# A nanobody meets an isoleucine on a loop

Let's begin with one isoleucine. It sits on a loop of our target, 2-C-methyl-D-erythritol 2,4-cyclodiphosphate synthase from Candidatus Tachikawaea gelatinosa, and our starting nanobody cups it between the framework and CDR3. Every structure and binding effect I describe comes from computation, and none from measurement.

Here is the target: MIRIGHGIDVHRLSKNKKLILGGVLVPFSKGCVAHSDGDVVLHSLMDALLGAASIGDIGTIFPNTNPIYKNINSRILLKIVFEKIKKIEFFVGNIDITILLERPKLRNYISKMCMNISEDLSCDIKKINIKATTTEELGFIGREEGIFCETNVLIFDKKYFKKK

And here is the starting nanobody: QVQLQESGGGLVQAGGSLRLSCTTSGLTGSINLMSWFRQAPGEEREFVGAILPFGGFTDYADSVKGRFTISRDNAKNTFYLQMNSLKTEDTAVYYCAALKDDYVLFTAELVYWGQGTQVTVSS

Numbering runs straight along each chain, with no antibody scheme, which makes our isoleucine Ile68. The target also offers hydrophobic helix residues, Ile76 and Ile80, alongside charged Lys79, Glu83, Lys84 and Lys87. Each round mutates the baseline, our best design so far. Mutated residues always belong to the binder, and the partners they touch belong to the target. Try guessing as we go.

## Round 1: L33A, A97G, E109R

Leu33 in CDR1 rests against the target's Ile76, and Ala97 in CDR3 against Ile68. Glu109, also in CDR3, touches Phe62, forms a salt bridge with Lys84 and shares a backbone hydrogen bond with Ile61. Applied to the baseline, these mutations are predicted to strongly disfavor binding.

No reliable pose emerges. I suspect that trimming side chains removes packing while arginine repels Lys84, but we cannot separate these effects. We keep the starting design.

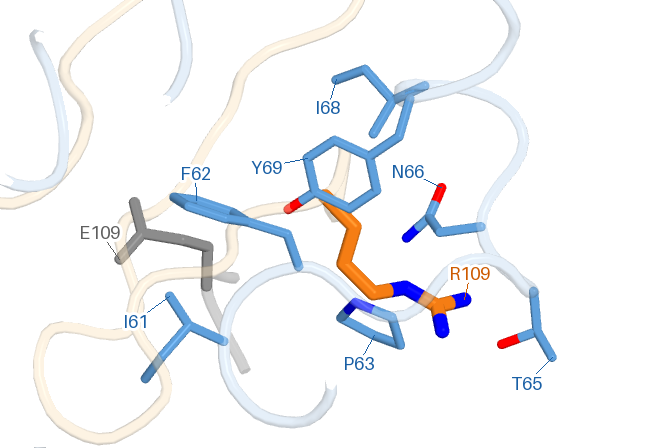
E109R is laid onto the earlier design's pose, with the old side chain gray, the new one orange, and target residues including Ile61, Phe62 and Ile68 blue. These views use one predicted model apiece and draw its polar contacts as dashes; a bond that most other predictions lack is treated as absent in the text.

## Round 2: E109L

Now Glu109 changes alone, giving up the charge that pairs with Lys84. After E109L, the modelled binder holds the target more tightly than the baseline does.

Leucine lies against Phe62 and Lys84, and neighboring CDR3 contacts rearrange. Remember that lysine has a long hydrocarbon stem: nonpolar packing here may be worth more than the salt bridge. We carry E109L forward.

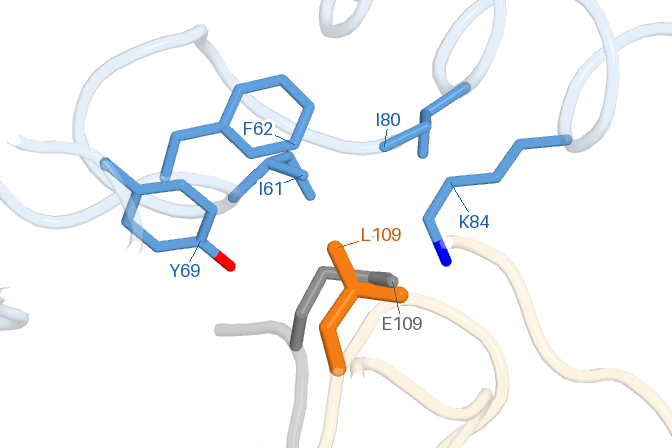
E109L is shown with target residues Ile61, Phe62, Ile80 and Lys84.

## Round 3: L52W, F54K, L99M, F106Q

In CDR2, Leu52 touches Lys79 and Phe54 touches Glu83. In CDR3, Leu99 meets Ile68 and Tyr69, while Phe106 covers Lys84, Lys87 and Ile88. This variant's predicted affinity sinks below the baseline's.

Yet Trp52 and Met99 both reach Ile80, and Lys54 forms a salt bridge with Glu83. Gln106 keeps only a backbone hydrogen bond to Lys84. Perhaps the new contacts carry costs in crowding or lost hydration, but no single culprit is identifiable. The baseline stays.

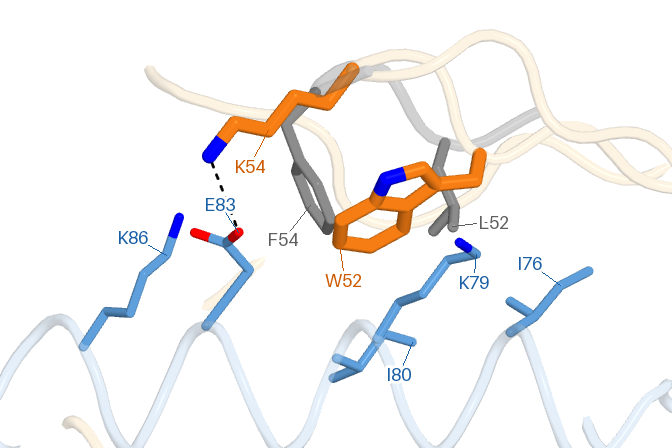
L52W and F54K are shown with target residues Lys79, Ile80 and Glu83.

## Round 4: S30R, T107R, V111T

Ser30 in CDR1 hydrogen-bonds to Lys87. In CDR3, Thr107 touches Ile55 and bonds through its backbone to Lys84, and Val111 leans on Asn66 and Ile68. Computationally, this binder compares favorably with the baseline.

Arg30 just grazes Glu83, and Arg107 stays against Ile55. Thr111 keeps Ile68 and hydrogen-bonds to Asn66. Threonine offers valine's shape with a hydroxyl, which plausibly suits this partly polar spot, though the credit belongs to the group. We keep all three.

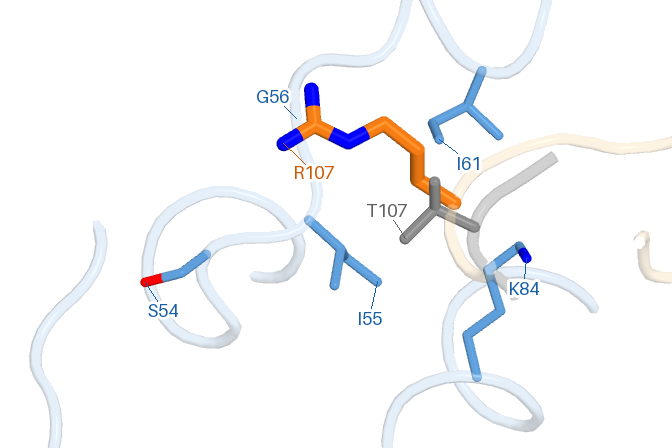
T107R is shown with target residues Ser54, Ile55 and Lys84.

## Round 5: R30Y, D101E, Y103F, L109F

Arg30 is brushing Glu83. In CDR3, Asp101 pairs with Lys84 and Lys87, Tyr103 has no lasting partner, and Leu109 meets Phe62 and Lys84. The predicted effect is to leave binding about as it is.

Glu101 preserves the salt bridges, and Phe109 extends to Ile61 and Ile80, while some packing disappears elsewhere. Keeping an acid at 101 and a hydrophobe at 109 may be sufficient. We retain the baseline.

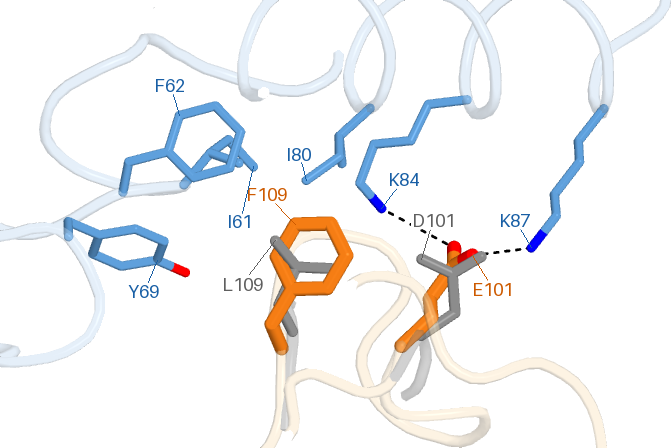
L109F and D101E are shown with target residues Phe62, Ile80, Lys84 and Lys87.

## Round 6: N32L, G55R, L105N, F106P

Asn32 in CDR1 touches Ile80. Gly55 in CDR2 and Leu105 in CDR3 lack regular partners, whereas Phe106 spreads across Ile55, Lys84, Lys87 and Ile88. Applied to the baseline, these mutations are predicted to favor binding.

Pro106 retains only the backbone bond to Lys84, so the aromatic ring is dispensable in this combination. Leu32 skims Ile80 and Glu83, and Asn105 stays free. Arg55 lies along Lys79, despite their like charges, and hydrogen-bonds to the backbone of Glu119 and Asp120. That added reach could explain the gain, though it isn't tested alone. All four go forward.

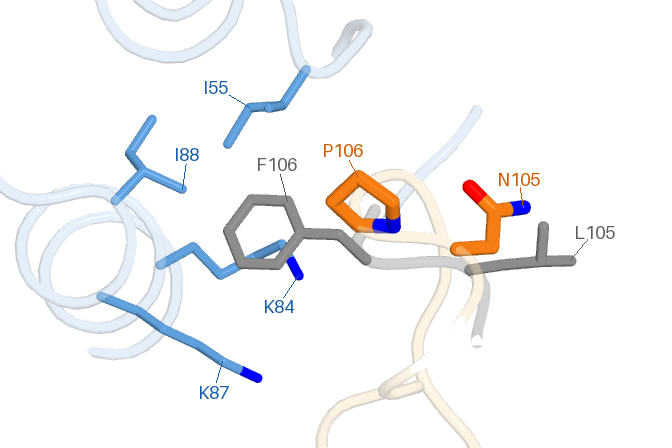
F106P and L105N are shown with target residues Ile55, Lys84, Lys87 and Ile88.

## Round 7: M34I

Met34 in CDR1 makes no persistent contact. After M34I, the binder is expected to hold on about as tightly as the baseline.

Ile34 doesn't engage the target either, which probably explains it, although the binder's Leu99 picks up Ile68. We keep methionine.

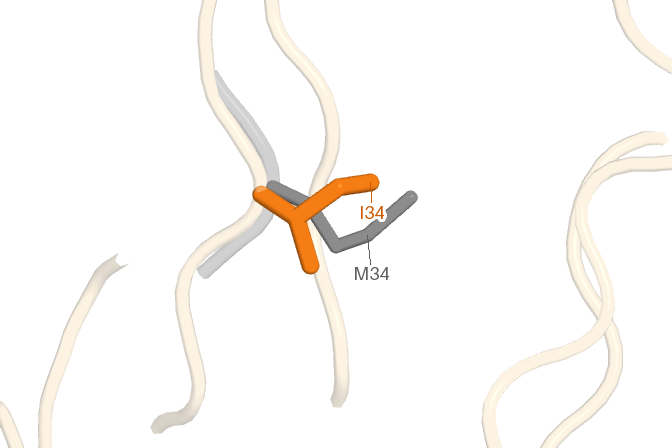
M34I is shown with no target residue near enough to draw.

## Round 8: R30K

In the current baseline, Arg30 forms a salt bridge with Glu83. The R30K variant's predicted affinity stays roughly level.

Lysine makes the same bridge, so either positive side chain seems to serve. Arginine stays.

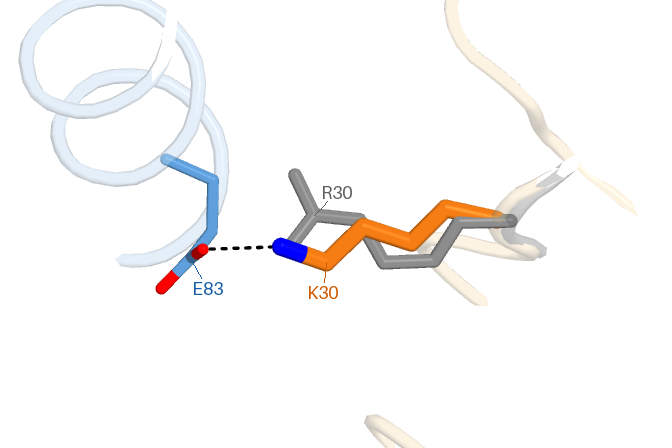
R30K is shown with target residue Glu83.

## Round 9: L33I, A98L, L99Y

Leu33 lightly brushes Ile68, Ile72, Ile76 and Ile80. In CDR3, Ala98 grazes Ile68 and Leu99 rests on Tyr69. Computationally, this binder compares very unfavorably with the baseline.

Ile33 meets Ile80, Tyr99 meets Ile68 and Tyr69, and Leu98 finds no stable partner. Meanwhile, the binder's Leu52 loses Ile80 and its Trp113 loses Pro67. Extra bulk near Ile68 may disturb the wider fit. We discard the set.

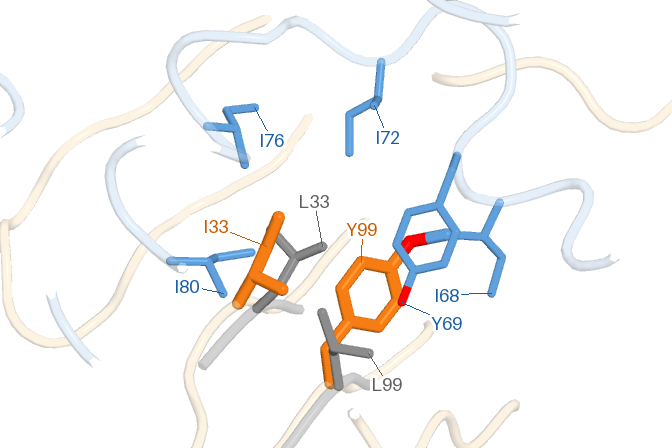
L99Y and L33I are shown with target residues Ile68, Tyr69, Ile76 and Ile80.

## Round 10: F54G, L99P, P106V, L109R

Phe54 touches Glu83, Leu99 touches Tyr69, Pro106 bonds to Lys84, and Leu109 sits against Ile61 and Phe62. The predicted effect of these mutations is to weaken binding greatly.

There is no trustworthy pose to inspect. As in round 1, arginine at 109 would bring positive charge to a hydrophobic patch near Lys84, but glycine and proline could also upset the loops. Nothing carries forward.

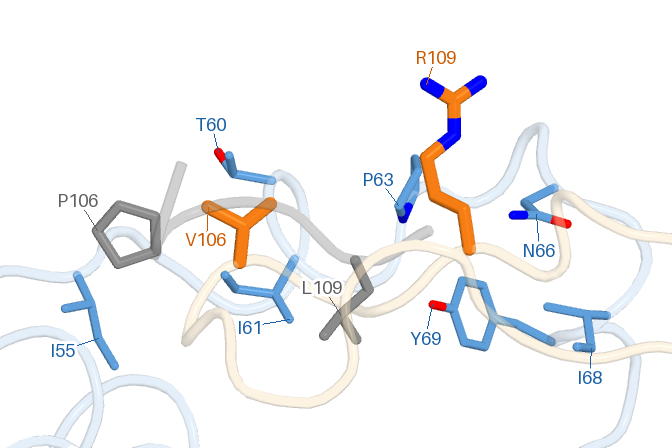
L109R and P106V are laid onto the earlier design's pose, with target residues including Ile55, Ile61 and Ile68.

## Round 11: G56D, K100Q, Y103P

The binder's Gly56 in CDR2 and Lys100 in CDR3 have no consistent partners, and Tyr103 only skims Lys87. Applied to the baseline, this set is predicted to be neutral.

None of the replacements engages the target, suggesting that these positions are peripheral. The baseline stands.

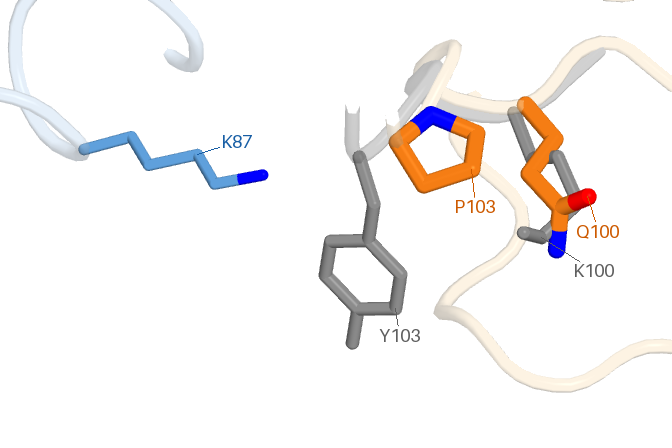
Y103P and K100Q are shown with target residue Lys87.

## Round 12: R55K, P106A, R107M

Arg55 reaches Lys79, Glu119 and Asp120, and Pro106 bonds to Lys84. Arg107 touches Ile55 and hydrogen-bonds to the backbone of Ser54. After these mutations, the modelled binder holds on about as tightly as the baseline.

The arginines' hydrogen bonds vanish, but Lys55 still meets Lys79, Ala106 still bonds to Lys84, and Met107 still meets Ile55. That should make us cautious about crediting round 6 to Arg55's hydrogen bonds. We keep the baseline.

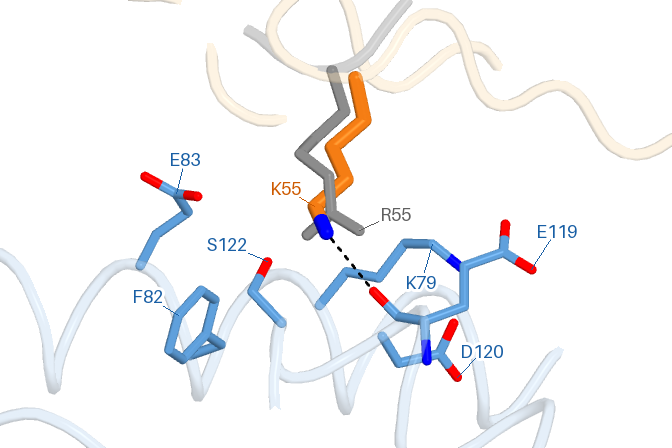
R55K is shown with target residues Lys79, Glu119 and Asp120.

## Round 13: R107P

Here Arg107, the partner of Ser54 and Ile55, changes alone. The variant's computed affinity stays about level with the baseline's.

Pro107 nestles against Ile55 and Ile61 and takes over the backbone bond to Lys84 from the binder's Pro106. It looks like an even trade, and we don't adopt it.

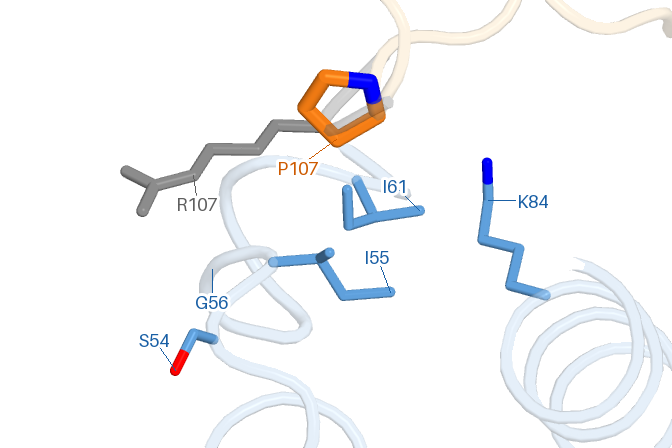
R107P is shown with target residues Ser54, Ile55, Ile61 and Lys84.

## Round 14: F57Y, Y103E, R107V

Phe57 in CDR2 lies across Ile76 and Lys79, Tyr103 grazes Lys87, and Arg107 meets Ser54 and Ile55. Computationally, this variant binds comparably to the baseline.

Tyr57 preserves the ring's contacts, Val107 keeps Ile55, and Glu103 stays unengaged. The useful packing apparently survives. Our baseline is unchanged.

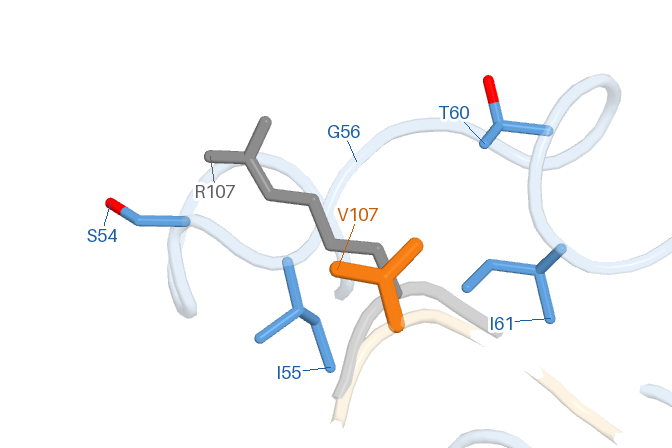
R107V is shown with target residues Ser54, Ile55 and Ile61.

## Round 15: T28V

Thr28 in CDR1 has no regular partner. The expected effect of T28V is to leave binding much as it is.

Valine finds none either, presumably because it lies outside the interface. Threonine stays.

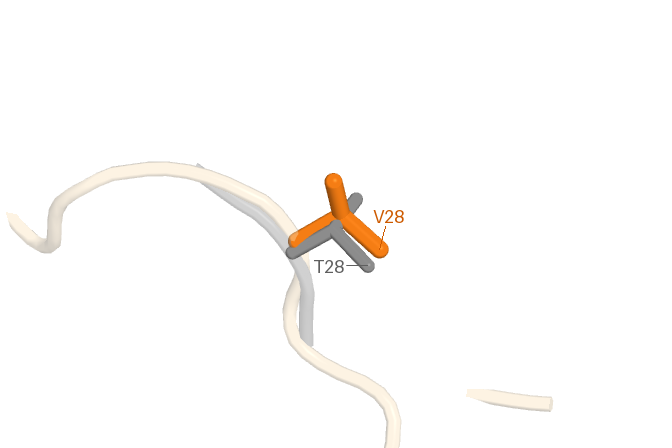
T28V is shown with no target residue within drawing distance.

## Round 16: R107W

Arg107, beside Ser54 and Ile55, now becomes a large aromatic. Applied to the baseline, R107W is neutral in the prediction.

Tryptophan loses the Ser54 bond but touches Ile55, as every residue tried here does. That contact seems to ask little of the side chain. We keep arginine.

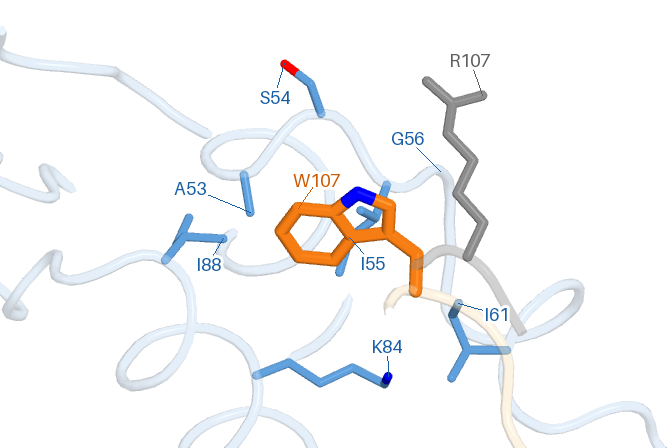
R107W is shown with target residues Ser54, Ile55, Lys84 and Ile88.

## Round 17: R30Q, L32K, F57L

Arg30 pairs with Glu83, Leu32 skims Ile80 and Glu83, and Phe57 covers Ile76 and Lys79. After these mutations, the binder is predicted to hold on more loosely than the baseline.

Gln30 loses the salt bridge, Lys32 merely brushes Glu83, and Leu57 keeps Lys79 but loses Ile76. The binder's Arg55 also lets go of Glu119. Lost charge pairing and reduced packing could both contribute. We leave these mutations behind.

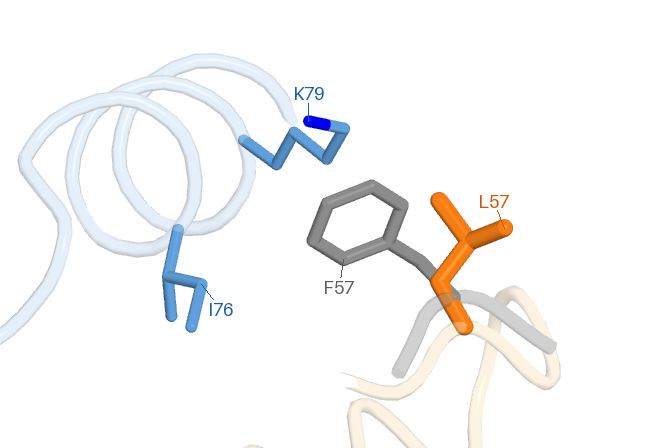
F57L is shown with target residues Ile76 and Lys79.

## What this target wants

The best design is the one from round 6, carrying S30R, N32L, G55R, L105N, F106P, T107R, E109L and V111T. It is predicted to bind far better than the start, with a confidently modelled interface.

Here is its sequence: QVQLQESGGGLVQAGGSLRLSCTTSGLTGRILLMSWFRQAPGEEREFVGAILPFRGFTDYADSVKGRFTISRDNAKNTFYLQMNSLKTEDTAVYYCAALKDDYVNPRALLTYWGQGTQVTVSS

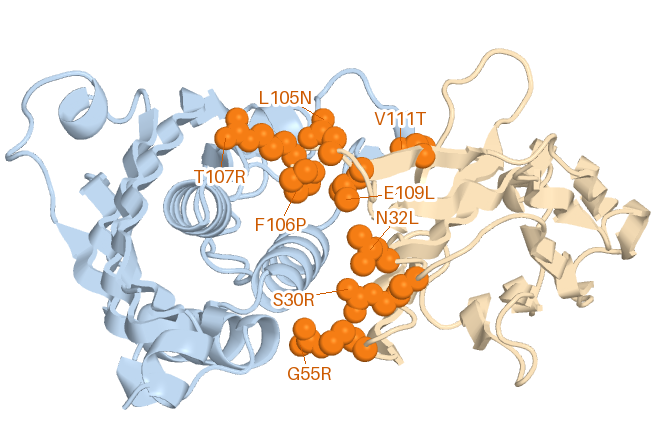
The whole final complex shows the target in pale blue and the binder in pale orange, with side chains that differ from the start as orange spheres.

So, back to our isoleucine. The predictions favor cupping the target's Ile68 with the binder's Phe37, Ala97, Thr111 and Trp113, with Leu99 against neighboring Tyr69. They favor a hydrophobe at binder position 109, facing Ile61 and Phe62. Leucine there is the only improvement isolated to one mutation, and phenylalanine appears tolerated.

Along the target's helix, the favored design sets Leu52 and an aromatic residue at 57 against Ile76 and Lys79, with a long arginine or lysine at 55 alongside. It offers a positive residue at 30 to Glu83, and an acid at 101 to Lys84 and Lys87. The binder's Glu44, Asp59 and Asp62 also make polar contacts, though their importance goes untested. Binder positions 28, 34, 103 and 107 appear permissive, and 106 seems to contribute mainly through its backbone.

The predictions disfavor combinations that put arginine at 109, add bulk at 98 and 99, or remove the ring at 57 together with the charge at 30. Each warning comes from grouped mutations, so treat it as a lead. Above all, the predictions favor close hydrophobic fit with complementary charges around it, and adding contacts does not by itself deliver that.